Biochemist: The target is a putative bacterial endonuclease, and its site mixes lysines and arginines with aromatic side chains.

Its sequence is: MERSYYVYLLANANNRVLYTGVTNNLKRRLFEHKRGLVEGFTKKYRVHKLVYFEETNDVNTAIAREKEIKGWIRAKKNALVEKENSGWSDLSKGWEVDSSLPEK

The starting minibinder, of 64 residues, is: QLEERHEQLSEEDLDRFVNRVLRAYAAEIGEPDPDALNLEAADRPGFDRVEDRVLRRLLAELDQ

Modelled complex:
Amino acid sequence: MERSYYVYLLANANNRVLYTGVTNNLKRRLFEHKRGLVEGFTKKYRVHKLVYFEETNDVNTAIAREKEIKGWIRAKKNALVEKENSGWSDLSKGWEVDSSLPEK
Amino acid sequence: QLEERHEQLSEEDLDRFVNRVLRAYAAEIGEPDPDALNLEAADRPGFDRVEDRVLRRLLAELDQ
Repeated sequence: MERSYYVYLLANANNRVLYTGVTNNLKRRLFEHKRGLVEGFTKKYRVHKLVYFEETNDVNTAIAREKEIKGWIRAKKNALVEKENSGWSDLSKGWEVDSSLPEK
Repeated sequence: QLEERHEQLSEEDLDRFVNRVLRAYAAEIGEPDPDALNLEAADRPGFDRVEDRVLRRLLAELDQ
């Protein structure tokens, strides 16, 4: 079965702090971050705003990409985000699953 | 207690804390530009000691 993997960046409210992650389920992982269910760095520094993500079907590519991005200086991480998200907005707005609101 | 105080910092005080940690850690590792650093969890030798020291100092200032 073909799987999707995501490499993503989270920012805190003023964009001063970034976190790089990799997951096979971006919506679930982001929900966990925003609810404070992930112990450690992102909870401690309130790093929960999704500012960038990319998808691949190759787990090795995703792992290598996450490691690459983690090693970048801040300016390079900023450039990656700003290419498609110059406003540093939360890309997860409207991602909530609304299966509880039927059209009847 | 210390983790609870950390979690209760205002956004302004958390930002001040972040800036102080980055400057202190940059100095420890010889990085001349703190803005080139990230706080991201990675292999950062000595970081926890710097973080703890900076947090304790900030809390002492706030408690005065």

Structural biologist: The structures and binding outcomes are all predictions, with no experimental measurements behind them. Each round makes a substitution in the baseline, the best design so far, and is judged against it.

Biochemist: Binder Leu39, in a loop, rests against target Val17, Phe41 and Tyr45. What does Leu39 to Ala do?

Structural biologist: It is predicted to be deleterious. No reliable pose emerges, probably because alanine is too small to cover that hydrophobic patch.

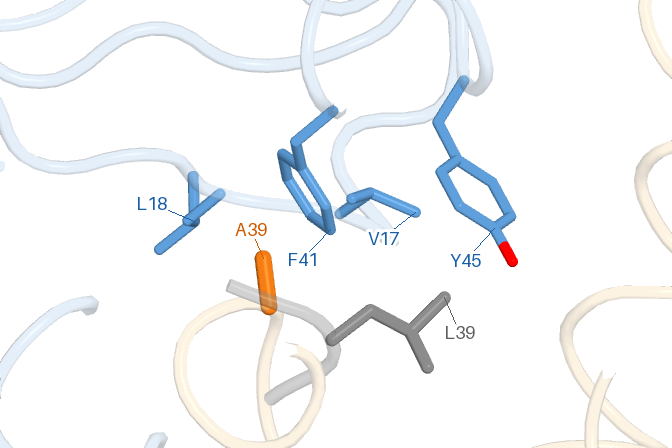
Leu39 to Ala, overlaid on the earlier pose, with the old side chain gray, the new orange, and target Val17, Phe41 and Tyr45 blue. In every panel, a dashed line is a polar contact in that particular model; the text follows the consensus of the predictions, so the two can differ.

Biochemist: In the same loop, Glu40 touches target Tyr19 and Lys70, hydrogen-bonds to Thr20's backbone and side chain, and forms a salt bridge with Lys77. What about Glu40 to Trp?

Structural biologist: That is a poorer predicted binder, with no dependable placement. A bulky indole presumably cannot replace the carboxylate's polar bonds.

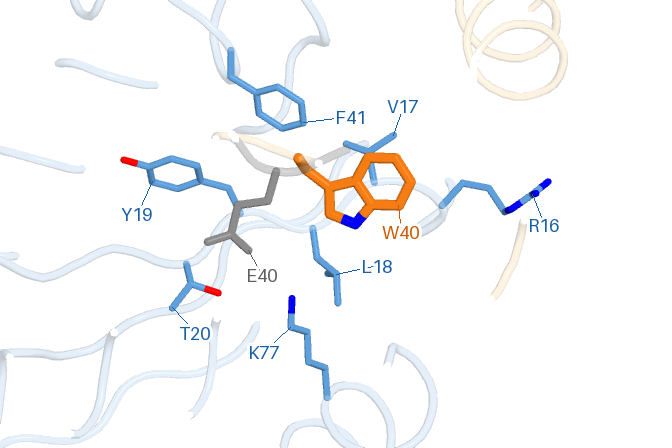
Glu40 to Trp, near target Tyr19, Thr20 and Lys77.

Biochemist: And Glu40 to Ser, with those same partners?

Structural biologist: It is also predicted to be deleterious, and the pose is uncertain. Serine can hydrogen-bond, but likely lacks the necessary reach and charge.

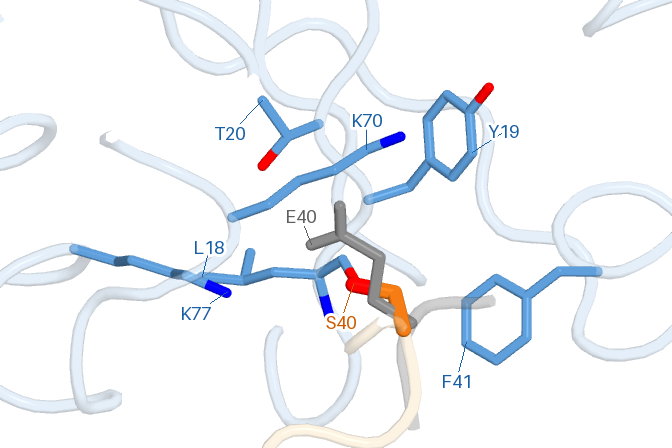
Glu40 to Ser, near target Thr20, Lys70 and Lys77.

Biochemist: Arg23, in the binder's second helix, has no lasting target contact. How does Arg23 to Glu fare?

Structural biologist: It gives a far better predicted binder and becomes the baseline. Glu23 forms a salt bridge with target Arg16, so reversing the charge may relieve repulsion. Binder Leu22 also meets Arg16, while binder His6 and Asn38 gain hydrogen bonds to the target backbone. Binder Leu14, Asp15 and Val18 lose their respective contacts with target Tyr45, Asn14 and Val17.

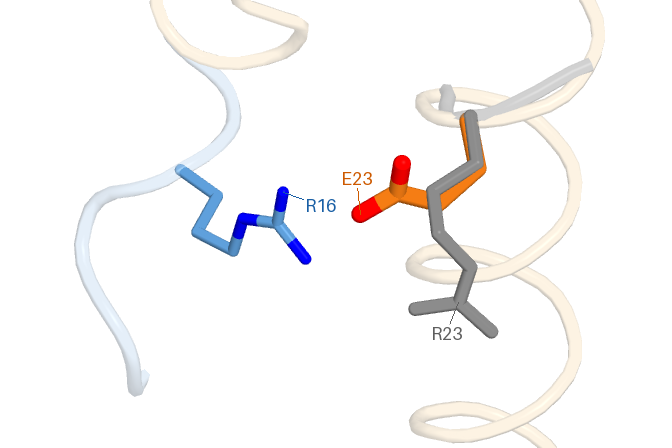
Arg23 to Glu beside target Arg16, with the old binder overlaid on the new pose.

Biochemist: His6, in the binder's first helix, leans on target Lys44 and hydrogen-bonds to its backbone. What about His6 to Asn?

Structural biologist: Predicted binding is poorer. Asn6 still touches Lys44 and gains a backbone hydrogen bond with target Arg46, but loses the bond to Lys44, which histidine may reach more easily. Binder Glu23's salt bridge also disappears.

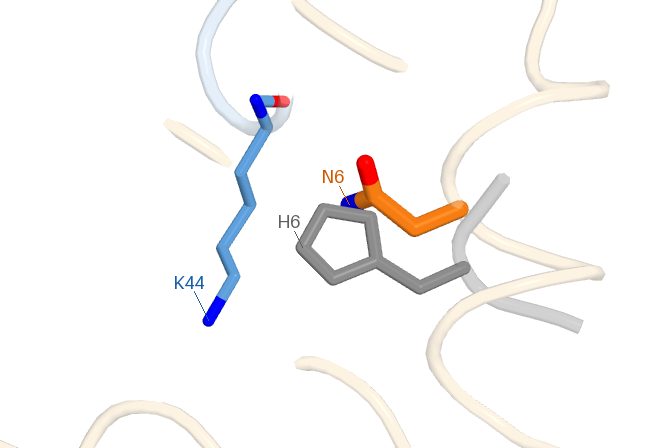
His6 to Asn beside target Lys44.

Biochemist: Binder loop residue Ala41 only grazes target Lys70. What comes of Ala41 to Gln?

Structural biologist: It is predicted to be strongly deleterious. Gln41 lies against target Lys70 and Gly71, and binder Glu23 loses its salt bridge. The larger residue might disturb the loop, but the contacts don't clearly explain so large a loss.

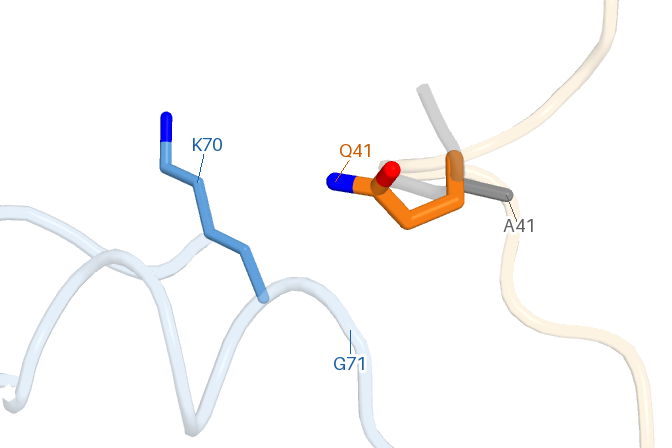
Ala41 to Gln beside target Lys70 and Gly71.

Biochemist: Glu51, in the binder's third helix, pairs with target Lys44 and both touches and hydrogen-bonds to Tyr45. And Glu51 to Trp?

Structural biologist: A far poorer predicted binder results, without a trustworthy pose. Losing the charge pair and adding bulk probably both matter.

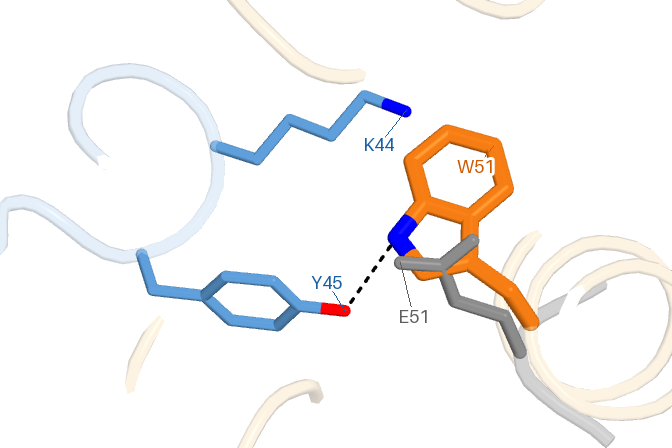
Glu51 to Trp beside target Lys44 and Tyr45.

Biochemist: Binder loop residue Asn38 hydrogen-bonds to target Lys77 and the backbone of Lys70 and Trp72. What does Asn38 to His do?

Structural biologist: It is predicted to be strongly deleterious, and the binder cannot be placed with confidence. The ring probably cannot reproduce the amide's bonding geometry.

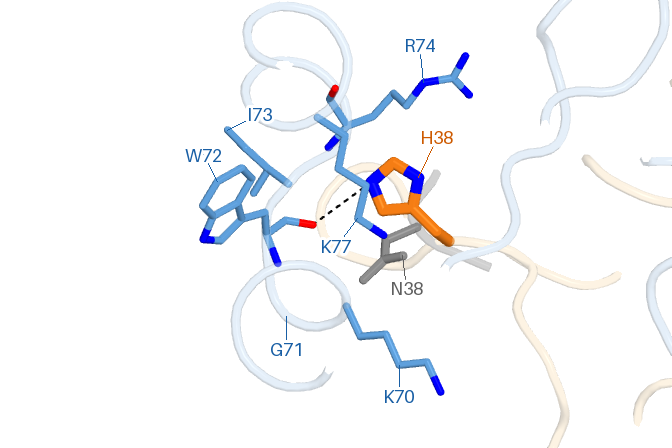
Asn38 to His, near target Lys70, Trp72 and Lys77.

Biochemist: Binder Glu40 still bonds to target Thr20 and now pairs with both Lys70 and Lys77. What about Glu40 to Asp?

Structural biologist: This is a poorer predicted binder. Asp40 keeps the same contacts, so they don't explain it. Perhaps the shorter side chain makes them with less favorable geometry.

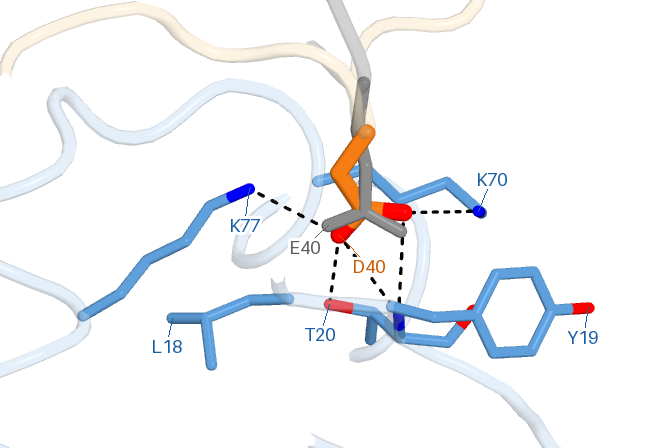
Glu40 to Asp, near target Thr20, Lys70 and Lys77.

Biochemist: And Glu40 to Met, beside that same threonine and those lysines?

Structural biologist: Predicted binding is far poorer, with no settled pose. Methionine offers similar length without charge, suggesting that length alone is insufficient.

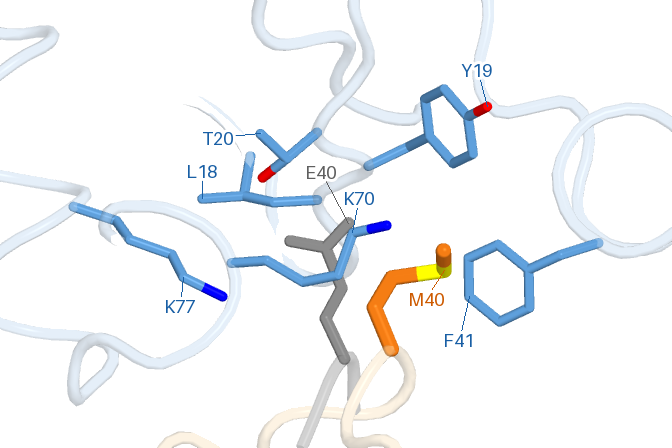
Glu40 to Met, near target Thr20, Lys70 and Lys77.

Biochemist: How about Glu40 to Lys there?

Structural biologist: It is predicted to be strongly deleterious. No convincing complex emerges, plausibly because a positive charge would face the target's lysines.

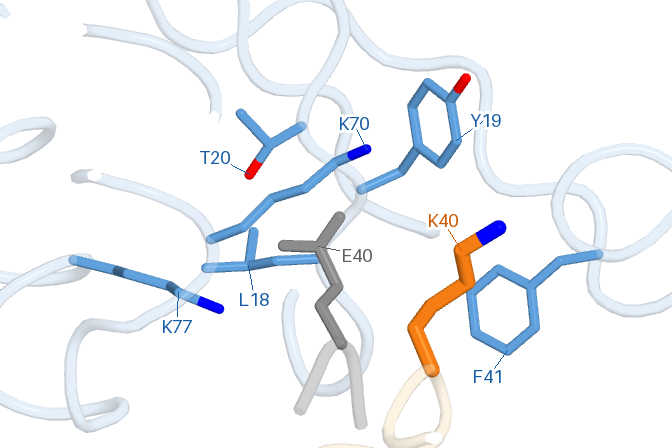
Glu40 to Lys, near target Thr20, Lys70 and Lys77.

Biochemist: That glutamate also touches target Tyr19. What does Glu40 to Tyr give?

Structural biologist: A far poorer predicted binder, again of uncertain placement. An aromatic ring with a hydroxyl apparently cannot stand in for the carboxylate.

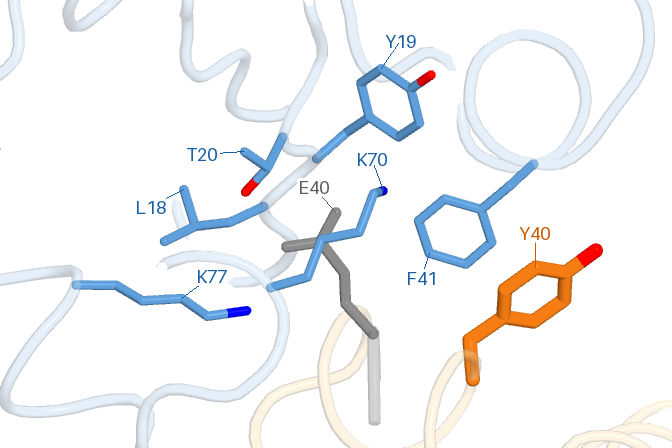
Glu40 to Tyr, overlaid on the earlier pose, near target Tyr19, Thr20, Lys70 and Lys77.

Biochemist: Val18, in the binder's second helix, sits against target Tyr45. What about Val18 to Thr?

Structural biologist: It is predicted to be beneficial and joins the baseline. Thr18 keeps that contact, and binder Leu14 regains its own with Tyr45. Threonine's similar shape and added hydroxyl may suit a partly polar surface, though it shows no new hydrogen bond to the target.

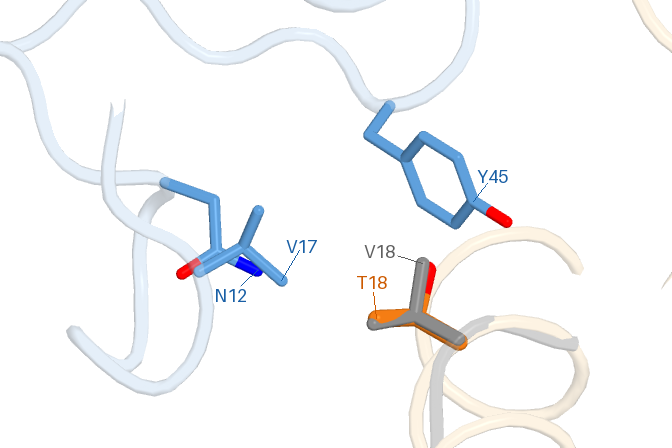
Val18 to Thr, near target Asn12, Val17 and Tyr45.

Biochemist: One turn away, binder Leu14 touches target Tyr45 and Arg46. How does Leu14 to Gln fare?

Structural biologist: It makes a better predicted binder and is carried forward. Gln14 keeps only the Arg46 contact. Binder Asp15 gains a salt bridge with Arg46, while binder Phe17 and Leu22 reach target Lys44 and Val17, respectively. Backbone hydrogen bonds involving binder His6, Glu7 and Leu9 are lost. A polar neighbor may suit the arginine and let the helix settle differently.

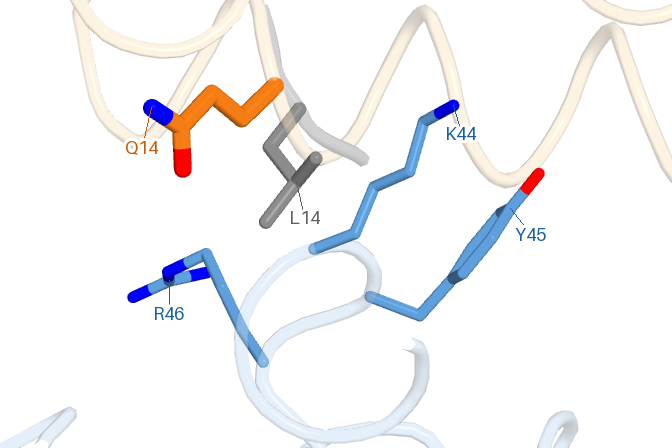
Leu14 to Gln, near target Lys44, Tyr45 and Arg46.

Biochemist: With binder Asp15 now paired with target Arg46, what does Asp15 to Glu do?

Structural biologist: It is predicted to be neutral, so the baseline stands. Glu15 hydrogen-bonds to target Asn14 instead. Binder His6 and Glu7 gain polar contacts while Glu11 and Phre17 lose some packing, and these shifts may cancel.

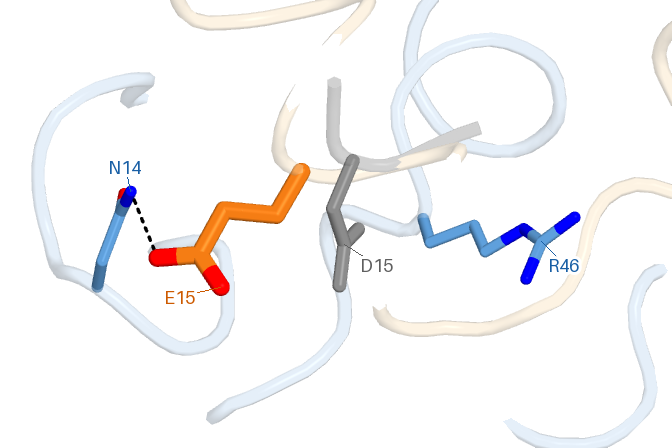
Asp15 to Glu, near target Asn14 and Arg46.

Biochemist: Binder Asn38 still bonds to target Lys70, Trp72 and Lys77. What about Asn38 to Leu?

Structural biologist: That is a far poorer predicted binder. Leu38 touches target Arg74 instead, and binder Glu40 gains contact with target Phe41 but loses its Lys70 salt bridge. Leucine's side chain cannot hydrogen-bond, which likely loosens the loop's hold.

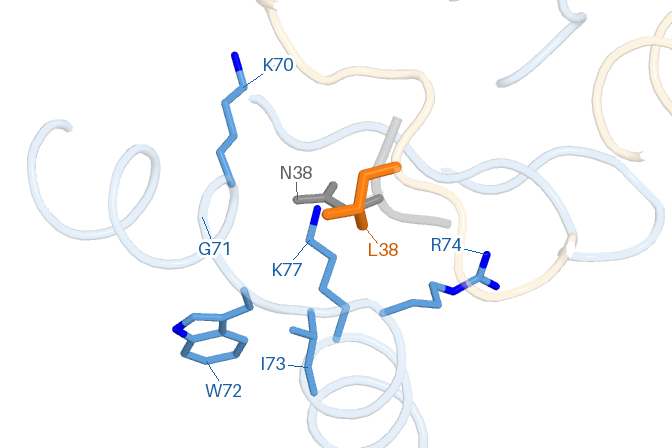
Asn38 to Leu, near target Lys70, Trp72, Arg74 and Lys77.

Biochemist: Binder Glu23 pairs with target Arg16. What happens with Glu23 to Thr?

Structural biologist: Predicted binding is about the same, and Glu23 stays. Thr23 makes no persistent target contact, so the earlier gain probably owes more to removing arginine than to forming the salt bridge.

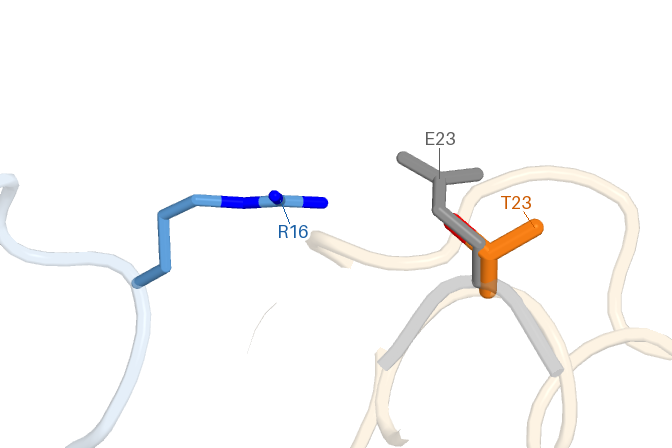
Glu23 to Thr beside target Arg16.

Biochemist: Glu3, in the binder's first helix, has no regular partner on the target. And Glu3 to Gln?

Structural biologist: It is predicted to be neutral and is not kept. Gln3 finds no partner either, so this charge seems to matter little.

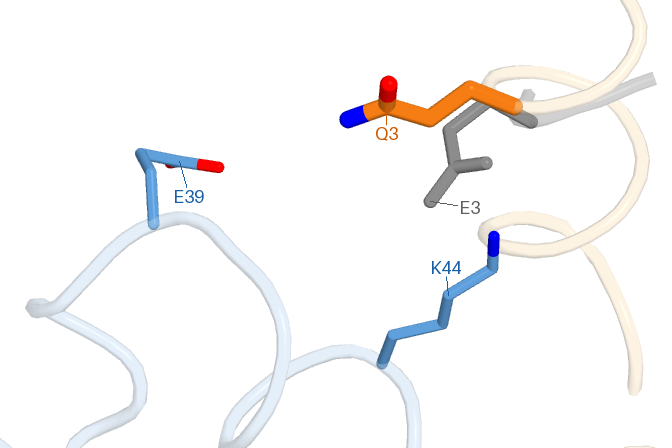
Glu3 to Gln, with target Glu39 and Lys44.

Biochemist: Which design is best overall?

Structural biologist: The one combining Arg23 to Glu, Val18 to Thr and Leu14 to Gln. It is a far better predicted binder than the start, with a confidently modelled interface.

Its sequence is: QLEERHEQLSEEDQDRFTNRVLEAYAAEIGEPDPDALNLEAADRPGFDRVEDRVLRRLLAELDQ

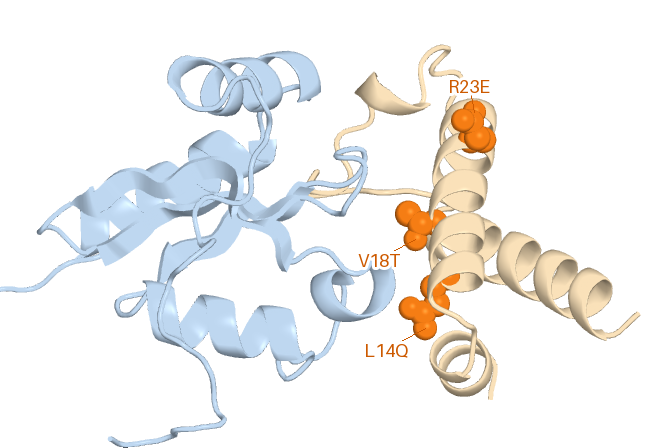
The final complex, with the target pale blue, the binder pale orange, and side chains that differ from the start as orange spheres.

Biochemist: So what does this target want from a binder?

Structural biologist: The predictions favor a closely fitted binder loop: Asn38's amide for the target backbone, Leu39's hydrophobic bulk for target Phe41, Glu40's full-length carboxylate for target Thr20, Lys70 and Lys77, and a small Ala41.

On the binder's helices, they favor His6 against target Lys44, an acidic Glu51 against Lys44 and Tyr45, and polar Gln14 and Thr18 beside target Arg46 and Tyr45, respectively. Binder position 23 accepts glutamate or threonine, and position 15 takes either acid.

They argue against putting positive charge near target Arg16 or the lysines around binder Glu40, shrinking Leu39, enlarging Ala41, or trading the polar groups at binder positions 38, 40 and 51 for hydrophobic bulk.